# Reading a Nanobody Interface on a Helix-Turn-Helix Domain

Arg19 is the most distinctive residue of this site on the target: a long, positively charged side chain with acidic neighbors. The target is a helix-turn-helix domain-containing protein from Actinomycetes, and the chain shown may be one domain of it. Such domains commonly bind DNA.

The target sequence: MPADDHRVITRLEALLDERGMTLAALADATGVTVVNLSVLKNNRAKAIRFSTLTAICDALACEPGDVLVLG

The binder is a nanobody, which meets its target mainly through three loops, CDR1, CDR2 and CDR3. Residues are numbered sequentially along each chain shown.

The starting binder sequence: QVQLQESGGGLVQAGDSLRLSCAASGRTSSIGNMGWFRQAPGKEREFVAGINWKIGVTHYADFVKGRFTISRDNVKNTVYLQMNSLKPEDTAVYYCAAIARRRRGRGGGTDIYWGQGTQVTVSS

A model of the two together, with the target as the first chain:
Amino acid sequence: MPADDHRVITRLEALLDERGMTLAALADATGVTVVNLSVLKNNRAKAIRFSTLTAICDALACEPGDVLVLG
Amino acid sequence: QVQLQESGGGLVQAGDSLRLSCAASGRTSSIGNMGWFRQAPGKEREFVAGINWKIGVTHYADFVKGRFTISRDNVKNTVYLQMNSLKPEDTAVYYCAAIARRRRGRGGGTDIYWGQGTQVTVSS
């Protein structure tokens, strides 16, 4: 079914842990809601806007390929 | 290939201040984040404070409660931890950490680098 057609996962939890950051801190830094970041962190997101991905990467000092990987 | 050297630890009395320093060398241009962690005897290493180079934002563990301040000297590639109003509970080995990007040809991603640690002991 659709969920079985992709293997994209995020490394957001690991990136936050390495930096000692909470979802609340990332939400403040990016302007993305904690709820939306939680969905992404827990690999339940169906999509991500490039603007959201850019904001996350700026806040974490990383690249898109650090955030999104294939599982 | 990032090396970190902490300094500034020591023995102080409750209520005193200390300033820790961490000088980074090697591939310092690849550093995106630096911060401080600590580990007390019998406890897990815990986050203290961090700074994001790209956007300049600092963040702190809840137990800091405004007593500690992290700062960076961009020219010297050095981070500082100003620790005020020290308590016996702050006794720990303090570790500097740096998060740096891997070279592109190594599959991307980041690595975390640690200093050797500096002992802070706060007597009551």

Structures and outcomes alike are computed, not measured: each mutant is judged by its modelled complex and how convincing the interface in it looks.

In the starting model, binder residues Asn33, Phe47 and Ile99 pack against the target's Arg19, while His59 hydrogen-bonds to its backbone. Around them lie the target's acidic residues. Lys54 of the binder forms a salt bridge with Asp58, and Arg101 forms one with Asp66. Each mutant below is built from the best design so far and takes its place only if predicted to bind better.

## Mutant 1: aspartate in place of Asn33, tryptophan in place of Asn52

Problem: One replacement puts a negative charge in CDR1, the other a large aromatic ring in CDR2. What does the pair do?

Solution: The pair is predicted to diminish binding, and the best design so far stays. Asn33 packs against the target's Arg19 and its side chain hydrogen-bonds to the backbone of Leu60; the side chain of Asn52 bonds to the backbone of Ala59. The mutant's model is too uncertain for its new contacts to be read. Both replacements discard a neutral, polar side chain that was in use, which may be the cost, but the pair cannot show which matters more.

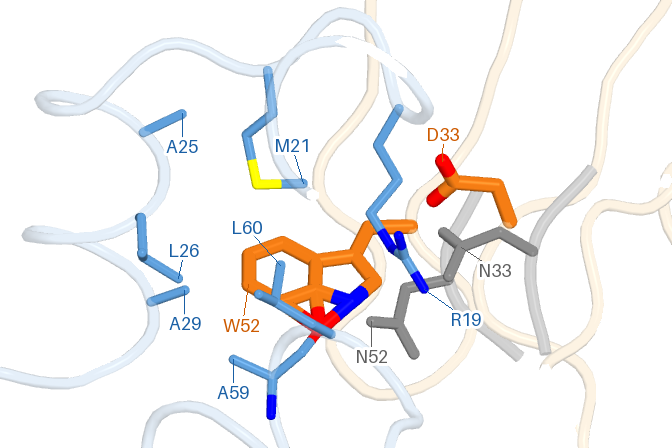
Aspartate in place of Asn33 and tryptophan in place of Asn52, near target residues Arg19, Ala59 and Leu60, with the old side chains gray, the new ones orange and the target's residues blue. These views use one predicted model apiece and draw its polar contacts as dashes; the text goes by what most predictions agree on, which may be fewer bonds.

## Mutant 2: valine in place of Ile99

Problem: Ile99 sits in CDR3. Can it lose one carbon and stay just as greasy?

Solution: This replacement is predicted to diminish binding, so Ile99 stays. Isoleucine packs on the target's Glu18 and Arg19, and no dependable contacts can be read for valine. The smaller side chain may cover these neighbors less well, though so mild a change makes that a tentative reason.

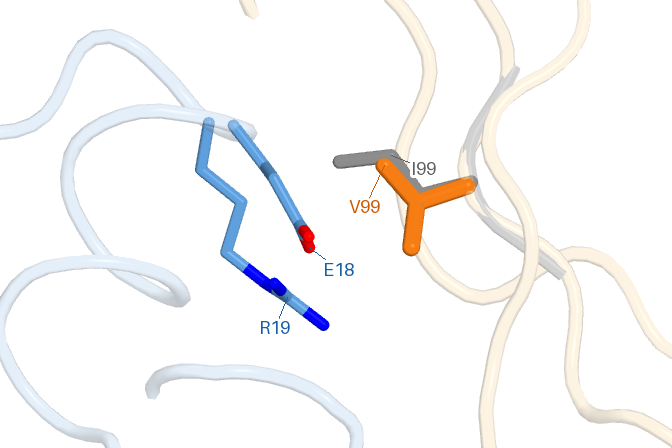
Valine in place of Ile99, laid onto the earlier design's pose, with target residues Glu18 and Arg19.

## Mutant 3: lysine in place of Ile55

Problem: Ile55 lies in CDR2, beside Lys54. Does a second lysine help against an acidic target?

Solution: It is predicted to diminish binding, and the best design so far is unchanged. Ile55 only grazes the target's Asp58 and Ala59, and the lysine mutant yields no reliable pose. Opposite charge near Asp58 sounds attractive, but Lys54 already pairs with that residue, and a charged chain probably suits the small, greasy Ala59 poorly.

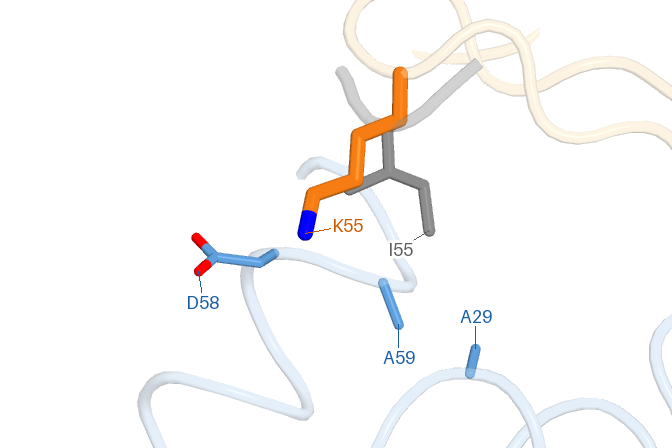
Lysine in place of Ile55, laid onto the earlier design's pose, with target residues Ala29, Asp58 and Ala59.

## Mutant 4: arginine in place of Gly32, glycine in place of Arg101

Problem: An arginine appears in CDR1 while another vanishes from CDR3. Is its location important?

Solution: The double replacement is predicted to diminish binding and is not kept. Gly32 makes only slight contact with the target's Ala61, whereas Arg101 packs on Glu63 and forms a salt bridge with Asp66. Glycine has no side chain to do either, a likely part of the loss. Still, the two changes came together, and the model is too unsure to divide the blame.

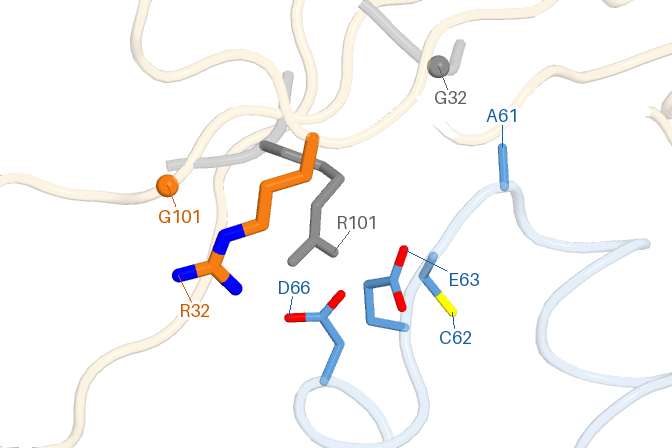
Arginine in place of Gly32 and glycine in place of Arg101, with target residues Ala61, Cys62, Glu63 and Asp66.

## Mutant 5: threonine in place of Asn52

Problem: Threonine is polar like asparagine, but a little smaller. Is it an adequate substitute in CDR2?

Solution: Binding is predicted to stay about the same, and the best design so far keeps Asn52. The side-chain hydrogen bond to the backbone of the target's Ala59 goes, leaving threonine in faint contact with Met21 and Ala59. Elsewhere, Asn33 now bonds to the backbone of Ala59, His59 packs on Ala25, and Arg101 trades its contacts with Glu63 and Asp66 for packing on Ala61. These gains and losses may roughly cancel.

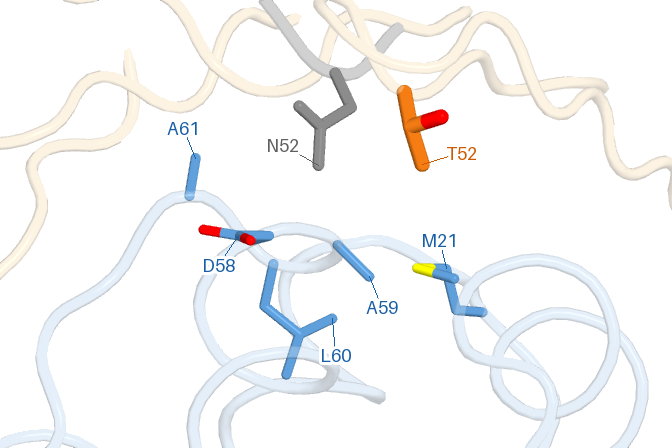
Threonine in place of Asn52, with target residues Met21, Asp58, Ala59, Leu60 and Ala61.

## Mutant 6: valine in place of Thr110

Problem: Valine nearly matches threonine in shape but lacks its hydroxyl. Does CDR3 notice?

Solution: The replacement is predicted to diminish binding; Thr110 remains. Threonine lightly touches the target's Glu18 and Asp66, and valine's contacts cannot be modelled with confidence. With size almost constant, lost polarity beside two acidic residues is the likeliest reason.

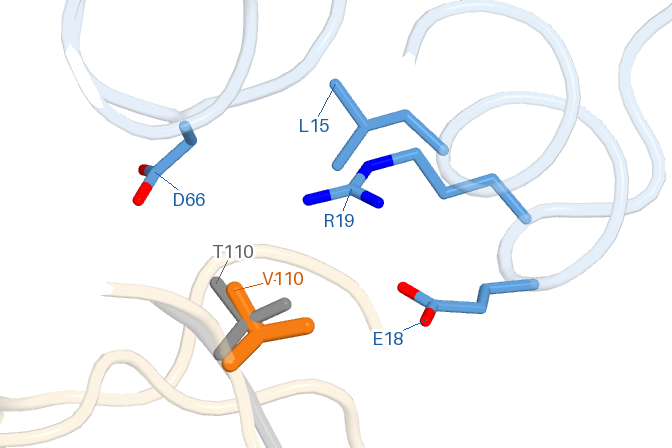
Valine in place of Thr110, laid onto the earlier design's pose, with target residues Leu15, Glu18, Arg19 and Asp66.

## Mutant 7: aspartate in place of Asn52

Problem: Aspartate is about as big as asparagine but negatively charged. Does CDR2 tolerate the charge?

Solution: No gain here: it is predicted to diminish binding, and Asn52 is retained. The original side chain hydrogen-bonds to the backbone of the target's Ala59, and no trustworthy replacement for that bond emerges. Repulsion from nearby Asp58, also negative, may contribute.

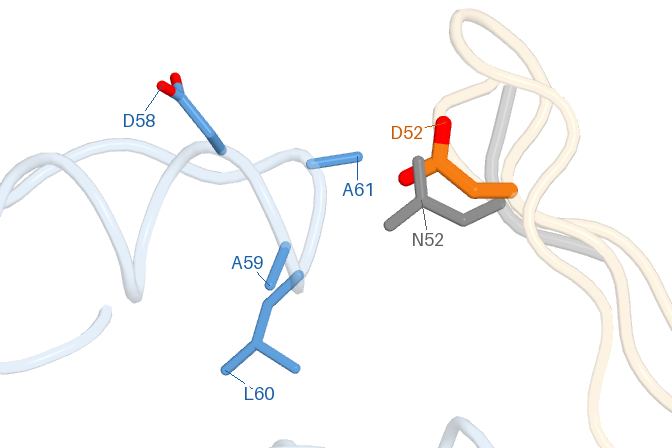
Aspartate in place of Asn52, laid onto the earlier design's pose, with target residues Asp58, Ala59, Leu60 and Ala61.

## Mutant 8: serine in place of Gly32

Problem: Gly32, in CDR1, has no side chain. Is there use for a small polar one?

Solution: Serine is predicted to diminish binding, so the glycine stays. Gly32 has only marginal contact with the target's Ala61, and the mutant gives no settled pose. The added side chain may crowd this spot or stiffen the loop, but the contacts alone do not explain the result.

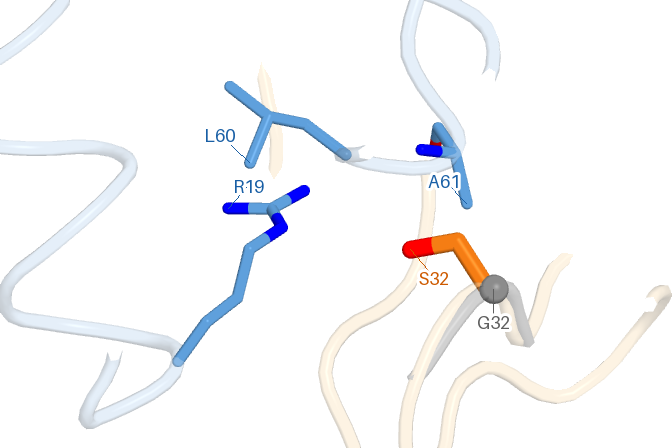
Serine in place of Gly32, laid onto the earlier design's pose, with target residues Arg19, Leu60 and Ala61.

## Mutant 9: tyrosine in place of Ile112

Problem: Ile112 is near the end of CDR3. Would a large aromatic side chain with a hydroxyl do more there?

Solution: It is predicted to diminish binding, and Ile112 is kept. The isoleucine merely brushes the target's Glu18, and what tyrosine would touch remains unclear. Its bulk may not fit, an inference from size alone.

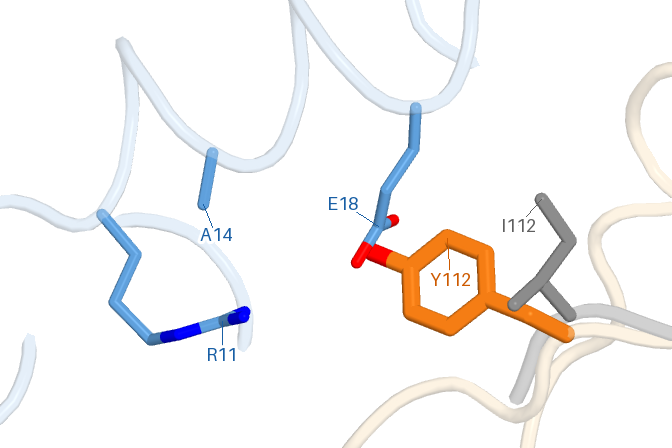
Tyrosine in place of Ile112, laid onto the earlier design's pose, with target residues Arg11, Ala14 and Glu18.

## Mutant 10: aspartate in place of Ile99, glutamine in place of Gly108

Problem: Both replacements add polarity to CDR3, one with a negative charge. Does Arg19 reward it?

Solution: Together they are predicted to diminish binding, and neither is carried forward. Ile99 packs on the target's Glu18 and Arg19, while Gly108 lightly contacts Asp66. Aspartate could attract Arg19 but would repel Glu18, which may offset any benefit. No convincing pose forms, and the pair cannot reveal either change's share.

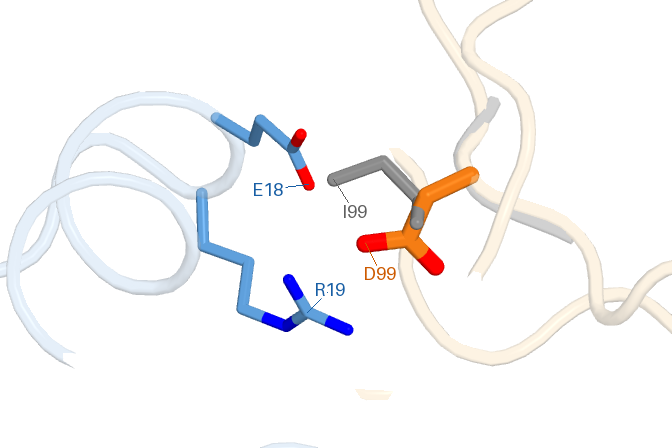
Aspartate in place of Ile99, laid onto the earlier design's pose, with target residues Glu18 and Arg19.

## Mutant 11: histidine in place of Lys54

Problem: Lys54, in CDR2, carries a full positive charge. Can histidine stand in?

Solution: Histidine is predicted to diminish binding, leaving the best design so far in place. Lysine forms a salt bridge with the target's Asp58. Histidine is shorter and mostly uncharged at neutral pH, so it probably makes a weaker partner; its model offers no firm contacts to check.

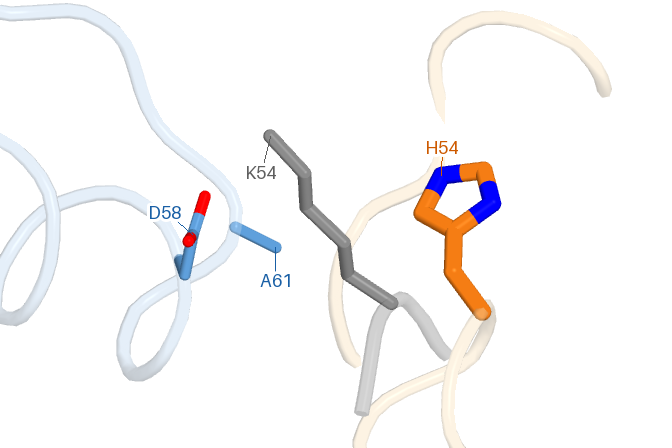
Histidine in place of Lys54, laid onto the earlier design's pose, with target residues Asp58 and Ala61.

## Mutant 12: tyrosine in place of Thr110

Problem: Tyrosine keeps a hydroxyl but adds an aromatic ring. What happens at this CDR3 position?

Solution: The replacement is predicted to boost binding and becomes part of the best design so far. Where threonine lightly touched Glu18 and Asp66, tyrosine packs on the target's Leu15, Glu18 and Asp66 and hydrogen-bonds to Glu18. Arg101 gains a salt bridge with Asp58 and a bond to the backbone of Cys57, and His59 packs on Ala25. Some packing by Asn33, Ile99 and Arg101 is lost. A larger side chain that is both aromatic and polar plausibly suits this mixed surface.

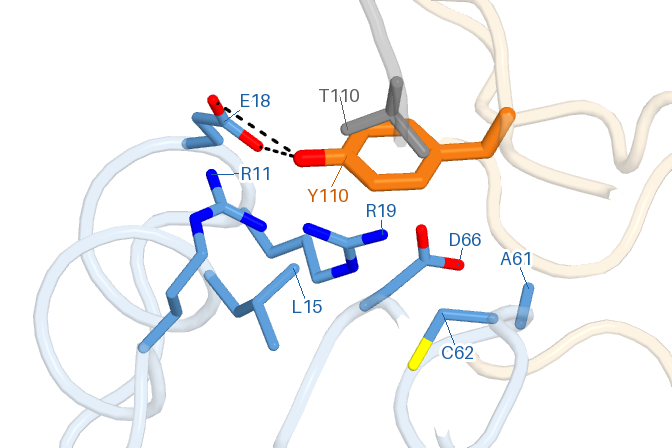
Tyrosine in place of Thr110, with target residues Leu15, Glu18, Arg19 and Asp66 among those drawn.

## Mutant 13: leucine in place of Ile55, valine in place of Ile99

Problem: Both replacements are greasy for greasy, one in CDR2 and one in CDR3. Does the pair matter now that Tyr110 is present?

Solution: The pair is predicted to boost binding, and both changes are carried forward. Leu55 packs on the target's Ala59, where Ile55 packed on Ala29; Val99 keeps the packing on Arg19. Lys54 also gains a salt bridge with Asp58. Valine alone did poorly in the earlier background, and leucine has not been tried alone, so the credit stays shared.

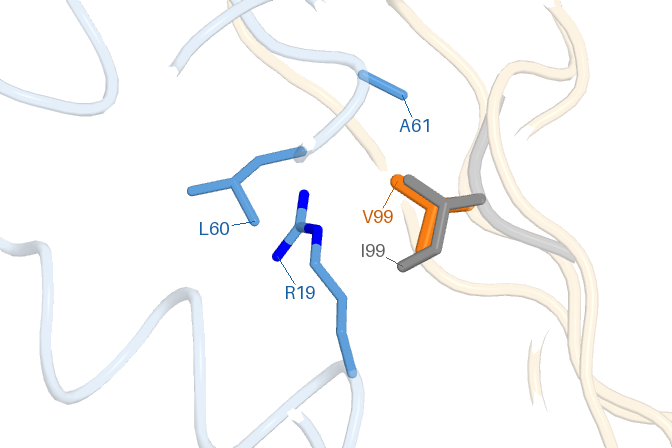
Valine in place of Ile99, with target residues Arg19, Leu60 and Ala61.

## Mutant 14: phenylalanine in place of Tyr110

Problem: Phenylalanine keeps the ring and removes only the hydroxyl. Is the ring enough?

Solution: Binding is predicted to diminish greatly, so Tyr110 stays. Tyrosine packs on the target's Leu15, Glu18 and Asp66 and hydrogen-bonds to Glu18; phenylalanine cannot make that side-chain bond, and its pose is not dependable. The hydroxyl therefore appears important.

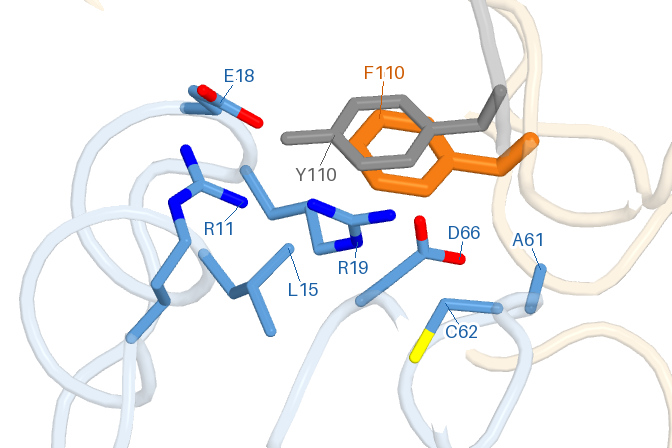
Phenylalanine in place of Tyr110, with target residues Leu15, Glu18, Arg19 and Asp66 among those drawn.

## Mutant 15: alanine in place of Gly109

Problem: Alanine adds a single methyl group to CDR3, next to Tyr110. Is that harmless?

Solution: Far from it: this replacement is predicted to diminish binding greatly, and Gly109 is kept. The glycine only skims the target's Glu63 and Asp66, so its contacts do not explain so large a drop. Lost backbone flexibility is one possibility.

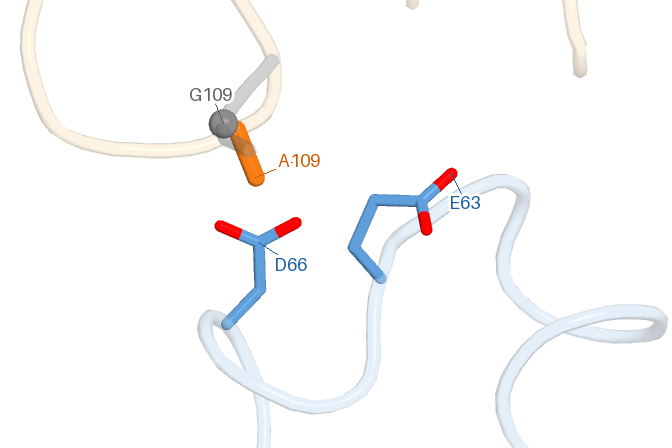
Alanine in place of Gly109, laid onto the earlier design's pose, with target residues Glu63 and Asp66.

## Mutant 16: leucine in place of Tyr110

Problem: Leucine is greasy, with neither ring nor hydroxyl. Can it hold the same place?

Solution: It is predicted to diminish binding greatly, and the best design so far does not change. Tyrosine's hydrogen bond to the target's Glu18 is beyond leucine's side chain, and no clear packing on Leu15, Glu18 or Asp66 can be read either. Greasiness alone seems insufficient here.

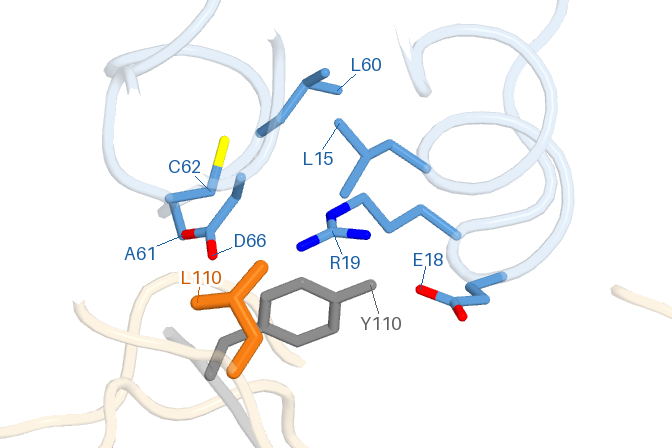
Leucine in place of Tyr110, laid onto the earlier design's pose, with target residues Leu15, Glu18, Arg19 and Asp66 among those drawn.

## Mutant 17: valine in place of Gly32, leucine in place of His59

Problem: Two greasy side chains enter, in CDR1 and CDR2. Does the site welcome them?

Solution: The combination is predicted to diminish binding greatly and is dropped. His59 packs on the target's Met21 and Ala25, and its side chain hydrogen-bonds to the backbone of Arg19, which leucine's cannot do. That loss may weigh heavily, but Gly32, barely in contact with Ala61, changed too, so the effects remain entangled.

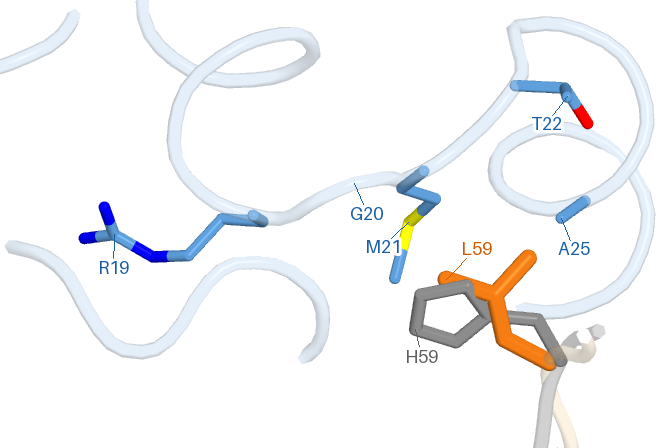
Leucine in place of His59, with target residues Arg19, Gly20, Met21, Thr22 and Ala25.

## Mutant 18: isoleucine in place of Asn33

Problem: Asn33, in CDR1, is polar. What follows if it becomes greasy and branched?

Solution: Isoleucine is predicted to boost binding greatly, and it joins the best design so far. In this background Asn33 only faintly touched the target's Ala59, Leu60 and Ala61; Ile33 packs on Arg19, Leu60 and Ala61. Tyr110 also gains packing on Arg19, while Val57 loses its contact with Ala29. A greasy side chain probably suits Leu60 and Ala61 better than a polar one.

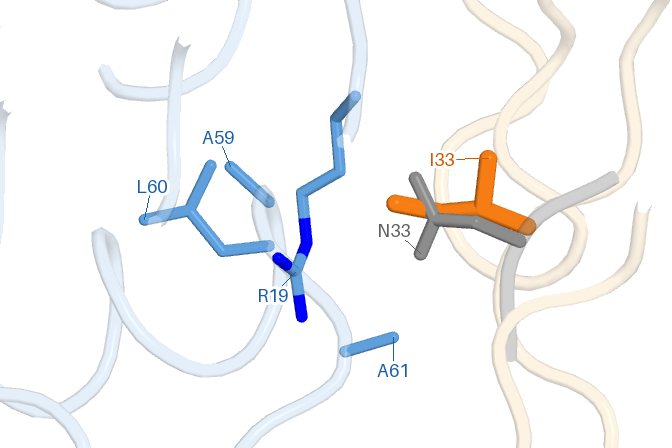
Isoleucine in place of Asn33, with target residues Arg19, Ala59, Leu60 and Ala61.

## The resulting design

The overall best is this last mutant, predicted to bind far better than the start, with a confidently modelled interface. It carries Ile33, Leu55, Val99 and Tyr110.

The final binder sequence: QVQLQESGGGLVQAGDSLRLSCAASGRTSSIGIMGWFRQAPGKEREFVAGINWKLGVTHYADFVKGRFTISRDNVKNTVYLQMNSLKPEDTAVYYCAAVARRRRGRGGGYDIYWGQGTQVTVSS

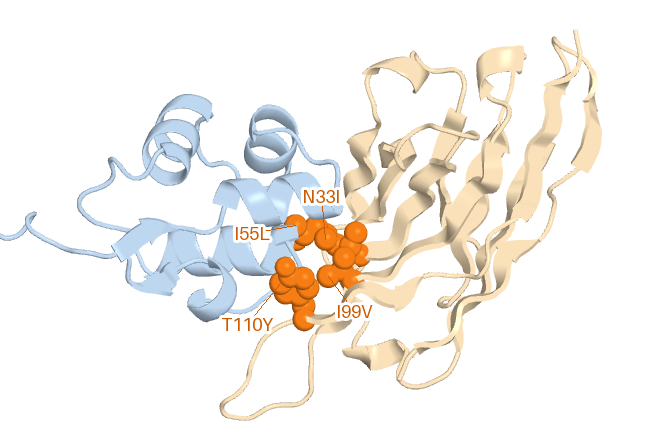
The whole final complex, with the target pale blue, the binder pale orange and the side chains that differ from the start shown as orange spheres.

## What this target wants from a binder

The predictions favor a binder that combines greasy packing with well-placed polar and positive groups. At position 33, they favor a greasy side chain such as isoleucine against the target's Arg19, Leu60 and Ala61. At 110, they favor tyrosine, whose ring and hydroxyl both seem to count: valine, phenylalanine and leucine all fare worse than the residue they replace.

Positive charge belongs opposite the acidic residues. Lys54 pairs with Asp58, and histidine is a poor substitute. Arg101 reaches Asp58 and Glu63 in the final model, though its removal was tested only alongside another change. His59 bonds to the backbone of Arg19, with the same caveat about its loss.

Position 52 favors a neutral polar residue: asparagine and threonine come out about even, while aspartate does worse. Position 55 favors a greasy side chain over lysine, but leucine's benefit cannot be separated from that of Val99, which did poorly alone in the starting background.

The predictions also advise against filling the glycines. Alanine at 109 is costly and serine at 32 is unfavorable, even though both glycines touch the target only lightly. Tyrosine at 112 is likewise best avoided.